The target is an N-acetyltransferase domain-containing protein.

Target sequence: MSLHLIKPHARFKESYNNYICELADEERYPLTMDFEHADFDHFLSKLSLYENGSALALGHVACITYWLVEGDEIIGVSNLRPHLNAQILYCGGHIGLGVRPSKRRQNYGSKLLELTIQEAWKLGLEELHIHCYKSNLASAKVIQANNGQLHSEITQDQVIQRYILNKPI

Starting antibody Fv, numbered sequentially along each chain: VH: EVQLVQSGAEVKKPGSSVKVSCKASGGRFRNFAISWVRQAPGQGLEWMGAIFLISGNTNYAQKFQGRVTITADESTSTAYMELSSLRSEDTAVYYCARIRMQIRLLSYWGQGTLVTVSS VL: NFMLTQPHSVSESPGKTVTISCTRSSGDIGDNIFQWYQQRPGSAPTTVIYEVDDRPSGVPDRFSGSIDSSSNSASLTISGLKTEDEADYYCQSHEFILNTFIFGGGTKLTVL

Predicted starting complex, target first:
């Protein structure tokens, strides 16, 4: 079974509910993980609306949700935000991602990031702002392998590195 | 369900220090971010600072910089706020609250601890 | 840092609608970090609105929130006002460069 990105799909409902259960009291990240999901068809419809920039909550930006899957399991989630507001430009950037707790520290985060960067290039983005915790050396390696340059560091809950990536020729 | 239970009321003299505790239950304490907020009698809410347990980082409001120290003990799931060089205007109810980091919401509040500073 | 300014008090009769404003002193309020807390006497604050217009589970739908960019303000609206709504109300935002939490001065709602 190959590891790949999909757009959200109803056949993964059970895996999604299990992923949410694993998170327990953890912050649900990226943003769309915090949406109500009991009515799963409604949840998927909301994700589709957010992809199209429709029915956005105040202060939210359009985002494309990807699920990293292997077989019948969701491993992680990314949100690709093609257009940023001032807050997200400062902290968040073009890509937010999370890895299912039981799948962490198995290099799935790095794969999820790499695949999402490639989706951003396919969409025609020329420049990406990608932010990662300074402690996340694996993400920094992926960013640097994609010609990312460290722009700055900020302190929130942890030290966050802010990178800028340019589309390869 | 997350709960935050604070230590009991205290009476202090000017120039002394107070250390208020905030014991958490119903979650993984290492994932918590805890704010401290005070409210003087008849006054509004005033943010003092926060601790982010994942890193141990703290952030203090400018007004309290140099007088406030926020710490935590993971083994007891307890956060602490210590305020030094107490004055009568430090008489207040002191709250701890859990932060939802993504939205910067103070989602769960302790019951509050009255600190009275009197001569 | 910026300030959040609320009216000191508002009053209205049961069954009516009240709106409590919260005006940001500088910078664009269009950021989505904006909460409302209710505080009854002797109790800790509780959330009634988060992220501008979202309600926590258990908060009645007669509570709503909004932003008006032209006046650089947010509002809490309580329709179908009940005597149990009599409380102090605080708005809260966040300054993301300094990573600080900013509260409004609070509004005492009286239900006559």
């Amino acid at each position: 079974m190959s590891l790949h990105l999909i757009k959200p799909h109803a056949r993964f409902k059970e895996s999604y509910n299990n992923y949410i259960c694993e998170l327990a009291d953890e912050e649900r990240y990226p943003l769309t993980m915090d949406f109500e999901h009991a009515d799963f068809d409604h949840f998927l419809s909301k994700l589709s609306l957010y992809e199209n920039g429709s029915a956005l909550a105040l202060g939210h930006v359009a985002c494309i949700t990807y699920w990293l899957v292997e077989g019948d399991e969701i491993i992680g989630v990314s949100n690709l935000r093609p257009h940023l507001n001032a807050q997200i430009l400062y902290c968040g950037g073009h890509i937010g991602l999370g890895v299912r707790p039981s799948k962490r520290r198995q290099n799935y985060g790095s794969k999820l990031l790499e695949l999402t960067i490639q989706e951003a290039w396919k969409l025609g983005l020329e420049e990406l702002h990608i932010h990662c915790y300074k402690s996340n050396l694996a993400s920094a390696k992926v960013i640097q392998a994609n010609n990312g340059q460290l722009h700055s560091e900020i302190t929130q809950d942890q030290v966050i590195q802010r990178y800028i990536l340019n589309k390869p020729i | 369900e997350v709960q935050l239970v604070q230590s009991g009321a205290e009476v202090k003299k000017p120039g002394s220090s107070v250390k208020v505790s905030c014991k958490a239950s119903g979650g993984r304490f290492r994932n918590f971010a805890i704010s401290w907020v005070r409210q003087a009698p008849g006054q509004g809410l005033e943010w003092m600072g926060a601790i982010f347990l994942i890193s141990g980082n703290t952030n203090y409001a400018q007004k309290f910089q140099g007088r406030v120290t926020i710490t935590a003990d993971e083994s007891t799931s307890t956060a602490y706020m210590e305020l030094s060089s107490l004055r009568s205007e430090d008489t207040a109810v002191y709250y701890c609250a859990r932060i939802r980091m993504q939205i910067r919401l103070l989602s769960y509040w302790g019951q509050g601890t009255l600190v009275t500073v009197s001569s | 840092n910026f300030m959040l300014t609320q009216p000191h008090s508002v009053s209205e009769s049961p069954g009516k609608t009240v709106t409590i404003s919260c005006t940001r002193s500088s910078g664009d309020i269009g950021d989505n970090i904006f909460q409302w807390y209710q505080q009854r006497p002797g109790s800790a604050p509780t959330t009634v609105i988060y992220e501008v217009d979202d309600r926590p589970s258990g908060v009645p739908d007669r509570f709503s929130g909004s932003i008006d960019s032209s006046s650089n303000s947010a509002s809490l609206t309580i329709s179908g006002l009940k005597t149990e709504d009599e409380a102090d109300y605080y708005c809260q935002s966040h300054e993301f460069i300094l990573n600080t939490f900013i509260f409004g001065g609070g509004t005492k709602l009286t239900v006559l």

Every structure and binding outcome described here is a computational prediction, not a measurement.

The first design makes heavy N57I in CDR-H2, where Asn57 only grazes the target stretch from Thr155 to Val159. Compared with the start, the swap is predicted to enhance affinity. Ile57 rests against target Thr155 and Gln158, so a branched hydrophobic side chain probably fills this space better than an amide. This design becomes the incumbent, on which further swaps are made.

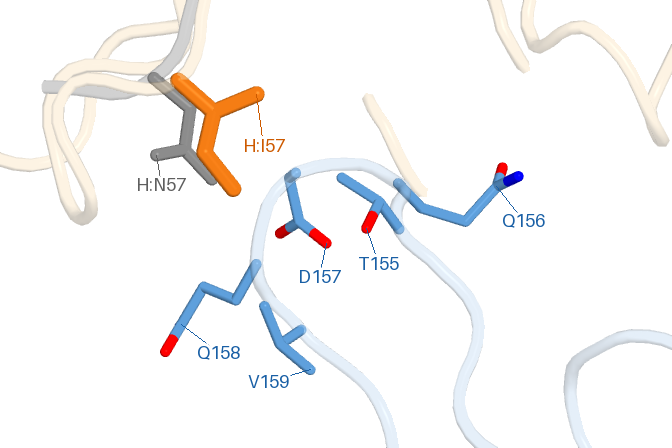
Heavy N57I beside target Thr155 to Val159, with the old side chain gray, the new one orange and target residues blue. Here and below, any dashes link polar atoms that lie close in one sampled model; some don't hold up in repeat predictions, and the text doesn't count them.

Next is heavy F52Y + light D54E + light T100V. Heavy Phe52 in CDR-H2 leans on target Asp157, while neither light residue has a steady contact. The modelled complex appears more stable than the incumbent. Heavy Tyr52 still meets Asp157, light Glu54 brushes target Ala57, and light Val100 stays unengaged. These contacts do not explain the gain, and all three swaps are carried forward.

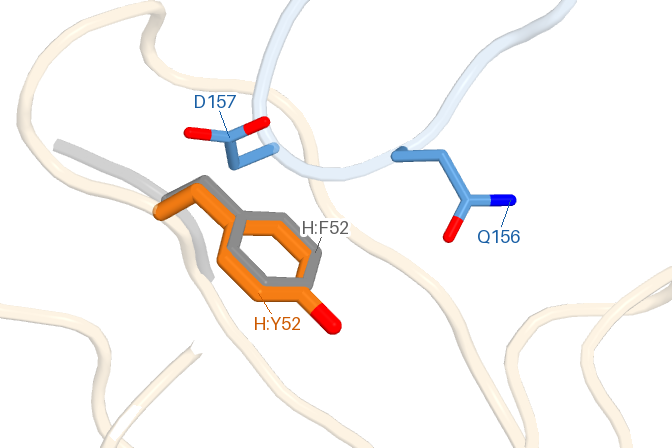
Heavy F52Y with target Gln156 and Asp157.

Heavy R28T changes a CDR-H1 arginine whose backbone hydrogen-bonds to target Asp25. The prediction flags it as probably indistinguishable from the incumbent. Thr28 keeps the bond, as suits a main-chain contact. The swap is not kept.

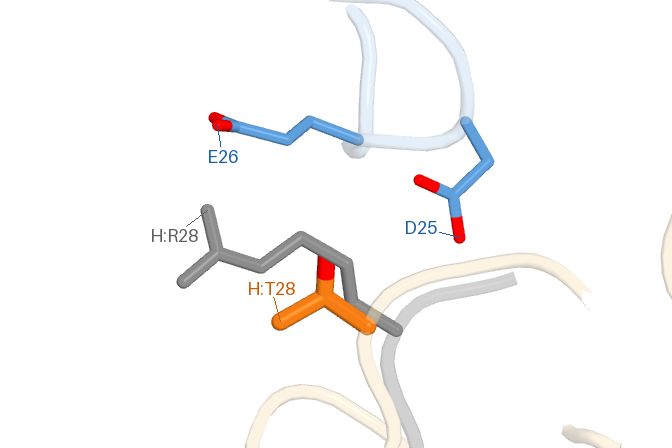
Heavy R28T with target Asp25 and Glu26.

Heavy I57R + M101R replaces the isoleucine lying on target Thr155 and Gln158, and a CDR-H3 methionine that touches target Asp157 and bonds through its backbone to target Glu27. It would seem that the pair leaves predicted affinity far lower. Heavy Arg101 gains salt bridges to both acids, but heavy Arg57 loses Gln158. Lost packing or the cost of burying charge may outweigh the bridges. The incumbent stays.

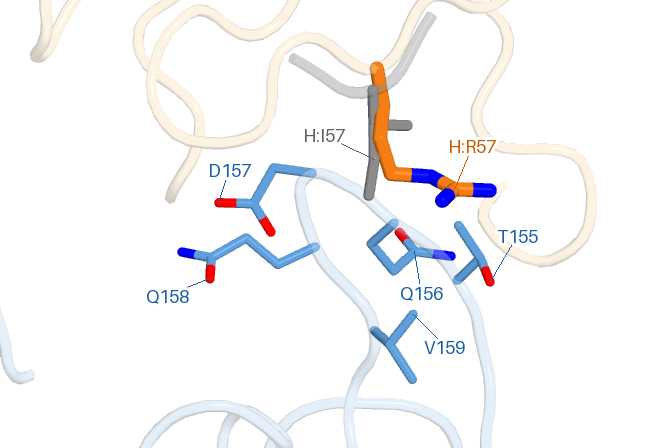
Heavy I57R with target Thr155 to Val159.

In heavy L53I + light I33P, heavy Leu53 has no steady contact and light Ile33 in CDR-L1 skims target Gln87. The pair is predicted to preserve the incumbent's affinity. Neither new residue engages the target, and light Phe96 loses a contact with target Ala86. Both swapped positions look peripheral, and neither swap is kept.

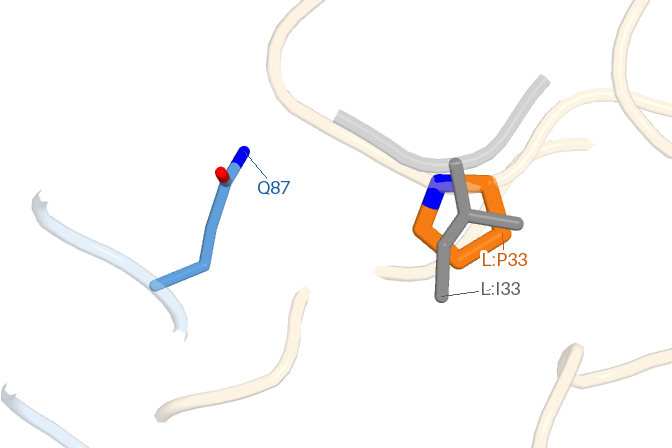
Light I33P with target Gln87.

Heavy Q102G + light V52I follows. Heavy Gln102 in CDR-H3 hydrogen-bonds to the backbone of target Arg28 and, through its own backbone, to target Glu27. Light Val52 in CDR-L2 sits on target Leu58. The computed complex appears far less stable than the incumbent. Light Ile52 still reaches Leu58, whereas heavy Gly102 keeps only the Glu27 bond. The missing side chain and a floppier loop are plausible causes, though not isolated. Both swaps are dropped.

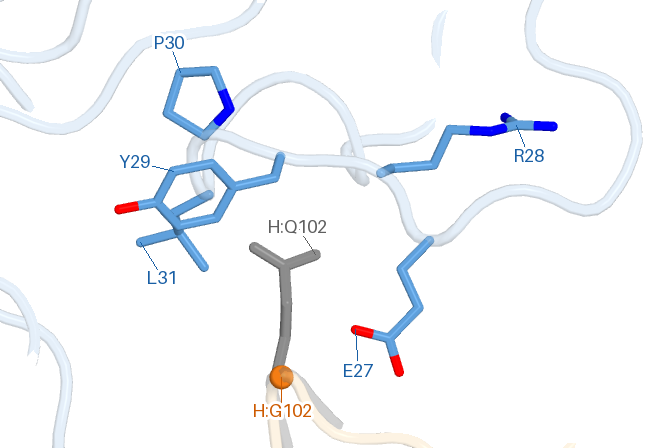
Heavy Q102G with target Glu27 to Leu31.

The next design is heavy Y52F + heavy R104G + light D31G. Heavy Tyr52 rests on target Asp157, heavy Arg104 hydrogen-bonds to target Gln156, and light Asp31 grazes target Asn85 to Gln87. The prediction flags it as probably far looser than the incumbent. No reliable bound arrangement emerges, so new contacts cannot be read. Two added glycines may leave the loops too mobile, and the design is set aside.

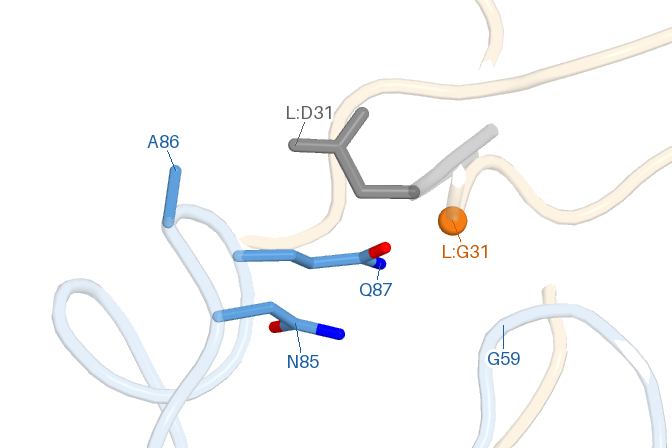
Light D31G laid onto the earlier design's pose, with target Gly59, Asn85, Ala86 and Gln87.

Heavy Y52F + I57N + Q102R alters the CDR-H2 residues covering target Thr155, Asp157 and Gln158, plus the glutamine bonded to target Glu27 and Arg28. It would seem that the trio leaves predicted affinity lower. Heavy Arg102 reaches target Leu31 and forms a salt bridge with target Asp34. Heavy Phe52 keeps its contact, but heavy Asn57 makes only glancing ones. Undoing two earlier swaps may mask whatever the arginine offers. The incumbent stands.

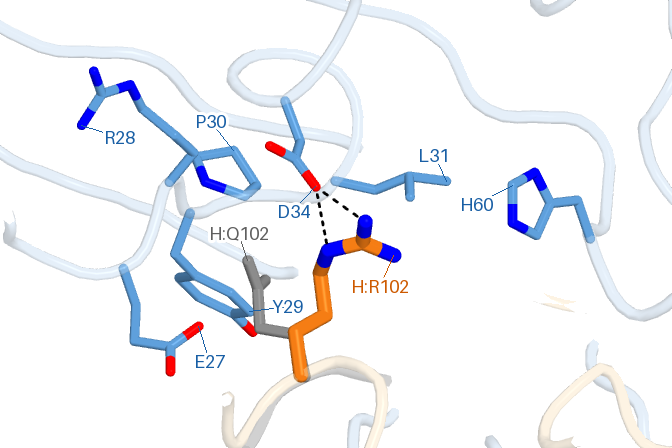
Heavy Q102R with target Glu27 to Leu31, Asp34 and His60.

Heavy A33S + Q102R pairs the same glutamine swap with one in CDR-H1, where Ala33 has no steady contact. Compared with the incumbent, it is predicted to enhance affinity. Heavy Ser33 stays unengaged, while heavy Arg102 keeps the backbone bond to target Glu27 and trades the Arg28 bond for packing on target Leu31 and a salt bridge to Asp34. A long, positive side chain likely suits this acidic patch, though the serine may contribute. Both swaps join the incumbent.

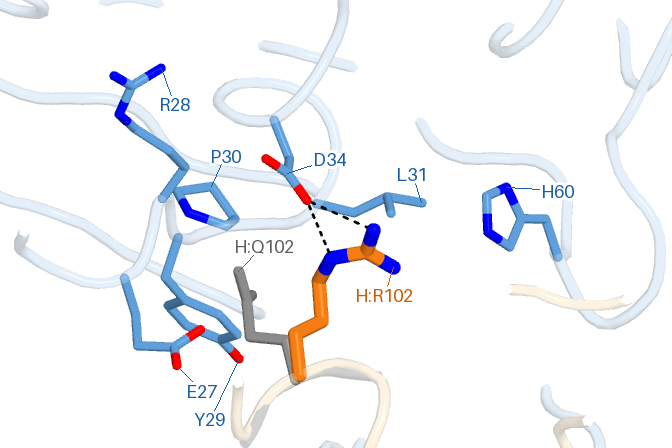
Heavy Q102R among target residues including Glu27, Leu31 and Asp34.

In heavy Y52F + I54L + R104W, the old residues contact target Asp157, Gln158 and Gln156, respectively. The modelled complex appears less stable than the incumbent. Heavy Phe52 holds its contact, but Leu54 scarcely reaches target Gln158 and Trp104 loses the hydrogen bond. Light Ile67 also leaves target Leu58. Several small losses probably add up, and nothing is kept.

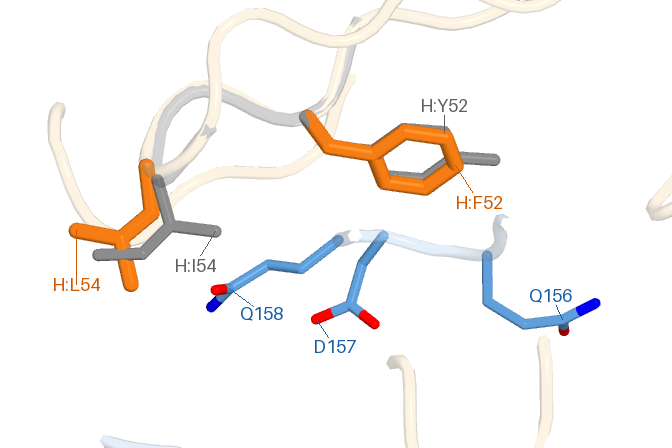
Heavy Y52F + I54L with target Gln156, Asp157 and Gln158.

Heavy R102M + light F96Y + light I97W changes the arginine paired with target Asp34 and two CDR-L3 residues on target Tyr90, with Phe96 also covering target Gln87. The prediction flags it as probably far looser than the incumbent. The larger light residues keep their partners. Heavy Met102 lies along target Arg28 to Leu31 with no salt bridge, and heavy Arg28 loses its bond to target Asp25. Lost charge is a likely factor, though crowding in CDR-L3 is also possible. The design is dropped.

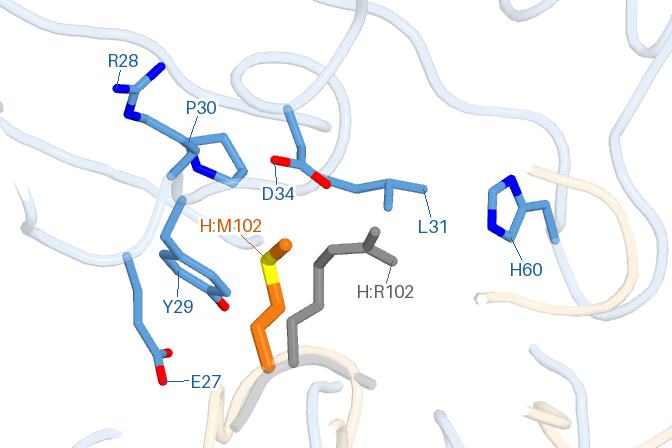
Heavy R102M with target Glu27 to Leu31, Asp34 and His60.

Heavy G27N adds a side chain to a CDR-H1 glycine that just brushes target Asp25. It would seem that this leaves predicted affinity lower. Asn27 finds no steady partner, and neighbouring heavy Arg28 loses its backbone bond to Asp25. Glycine probably permits the loop shape that presents this bond, and it stays.

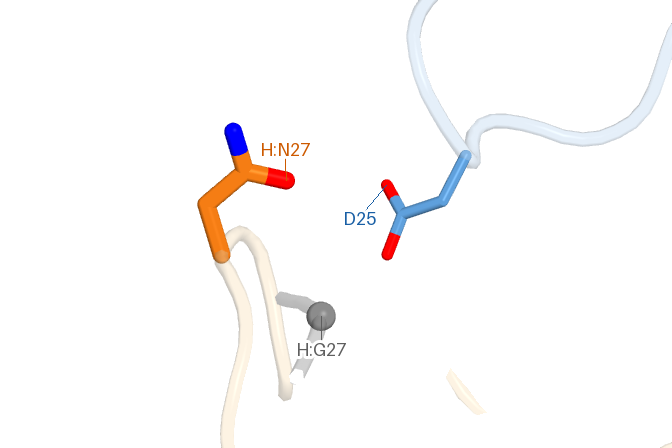
Heavy G27N with target Asp25.

Heavy I54N replaces the CDR-H2 isoleucine resting on target Gln158. It is predicted to preserve the incumbent's affinity. Asn54 keeps that contact and adds a hydrogen bond to target Asp157, which perhaps only repays the cost of stripping water from the amide. Ile54 is retained.

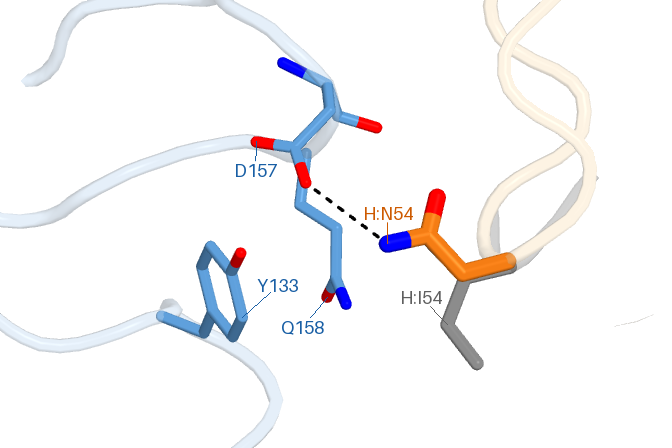
Heavy I54N with target Tyr133, Asp157 and Gln158.

Heavy R100E reverses the charge of a CDR-H3 arginine salt-bridged to target Asp34. The computed complex appears far less stable than the incumbent. Glu100 has no steady contact, and the losses spread: the heavy Arg28 bond and heavy Arg98 salt bridge to target Asp25 go, as does the heavy Met101 bond to target Glu27. Repulsion from the acidic surface likely shifts the loop. Arg100 stays.

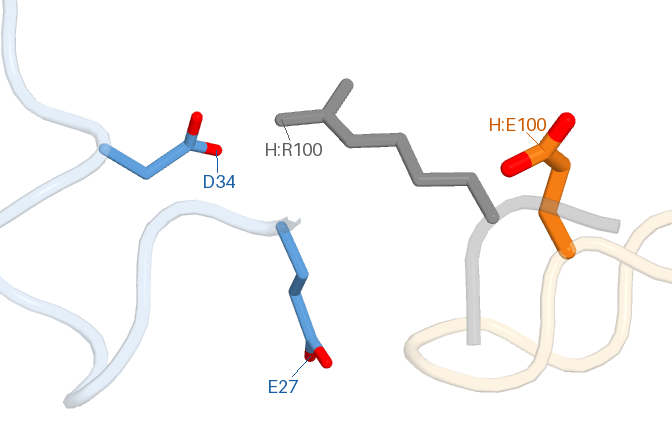
Heavy R100E with target Glu27 and Asp34.

Heavy Y52L + light F96L removes two aromatic rings, the first on target Asp157 and the second on target Gln87 and Tyr90. The prediction flags it as probably far looser than the incumbent. Both leucines keep those partners and light Leu96 adds target Cys91, but its backbone bond to target Gln156 is gone. Flat rings may seat these loops better, though the two effects cannot be separated. Neither swap is kept.

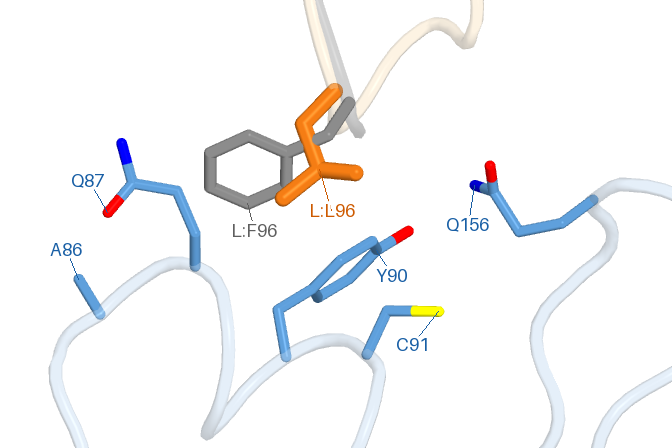
Light F96L with target Ala86, Gln87, Tyr90, Cys91 and Gln156.

Heavy M101P + R102Q changes two residues whose backbones bond to target Glu27, the arginine also pairing with target Asp34. It would seem that the pair leaves predicted affinity lower. Pro101, lacking an amide hydrogen, loses its Glu27 bond, while Gln102 bonds to target Tyr133 but gives up Asp34. Light Glu54 gains a salt bridge to target Lys46, yet light-chain contacts with target Leu58 and His60 disappear, suggesting a shifted fit. The incumbent stands.

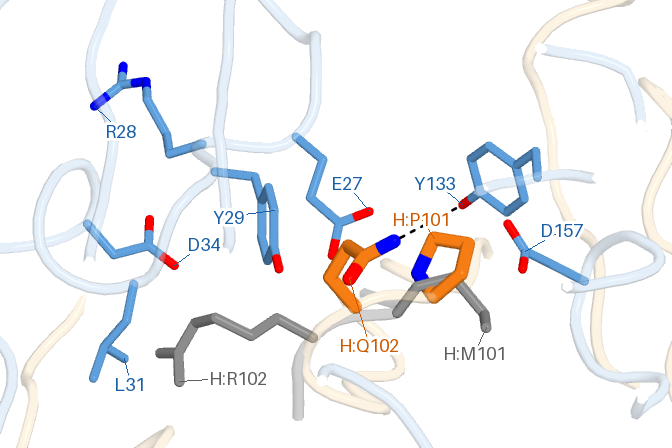
Heavy M101P + R102Q with target residues including Glu27, Asp34, Tyr133 and Asp157.

The best design overall carries heavy A33S + F52Y + N57I + Q102R and light D54E + T100V. It is predicted to bind far better than the start, with a confidently modelled interface.

Final sequence: VH: EVQLVQSGAEVKKPGSSVKVSCKASGGRFRNFSISWVRQAPGQGLEWMGAIYLISGITNYAQKFQGRVTITADESTSTAYMELSSLRSEDTAVYYCARIRMRIRLLSYWGQGTLVTVSS VL: NFMLTQPHSVSESPGKTVTISCTRSSGDIGDNIFQWYQQRPGSAPTTVIYEVDERPSGVPDRFSGSIDSSSNSASLTISGLKTEDEADYYCQSHEFILNVFIFGGGTKLTVL

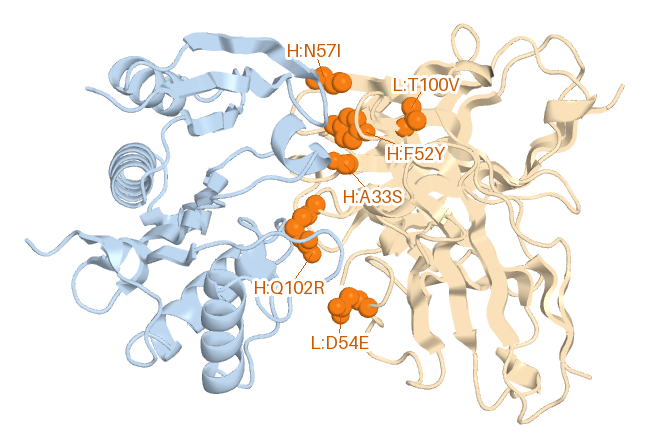
The whole final complex, with the target pale blue, the binder pale orange and side chains that differ from the start as orange spheres.

The predictions favor a positive CDR-H3 facing the target's acids: heavy Arg98 at target Asp25, and heavy Arg100 and Arg102 at target Asp34. They also favor intact backbone bonds from heavy 101 and 102 to target Glu27, and glycine at heavy 27. Along target Thr155 to Gln158, the preferred set is heavy Tyr52, Ile57 and Met101 for packing, with hydrogen bonds from heavy Ser55 and Arg104. Light Phe96 and Ile97 cover target Tyr90, and light Val52 and Ile67 cover target Leu58. Heavy 28 tolerates threonine, and heavy 54 asparagine.

The predictions argue most clearly against an acid at heavy 100. Combined swaps also caution against glycine or proline at contacting CDR-H3 positions, leucine in place of the aromatic rings, and arginines at heavy 57 and 101, even when new salt bridges form.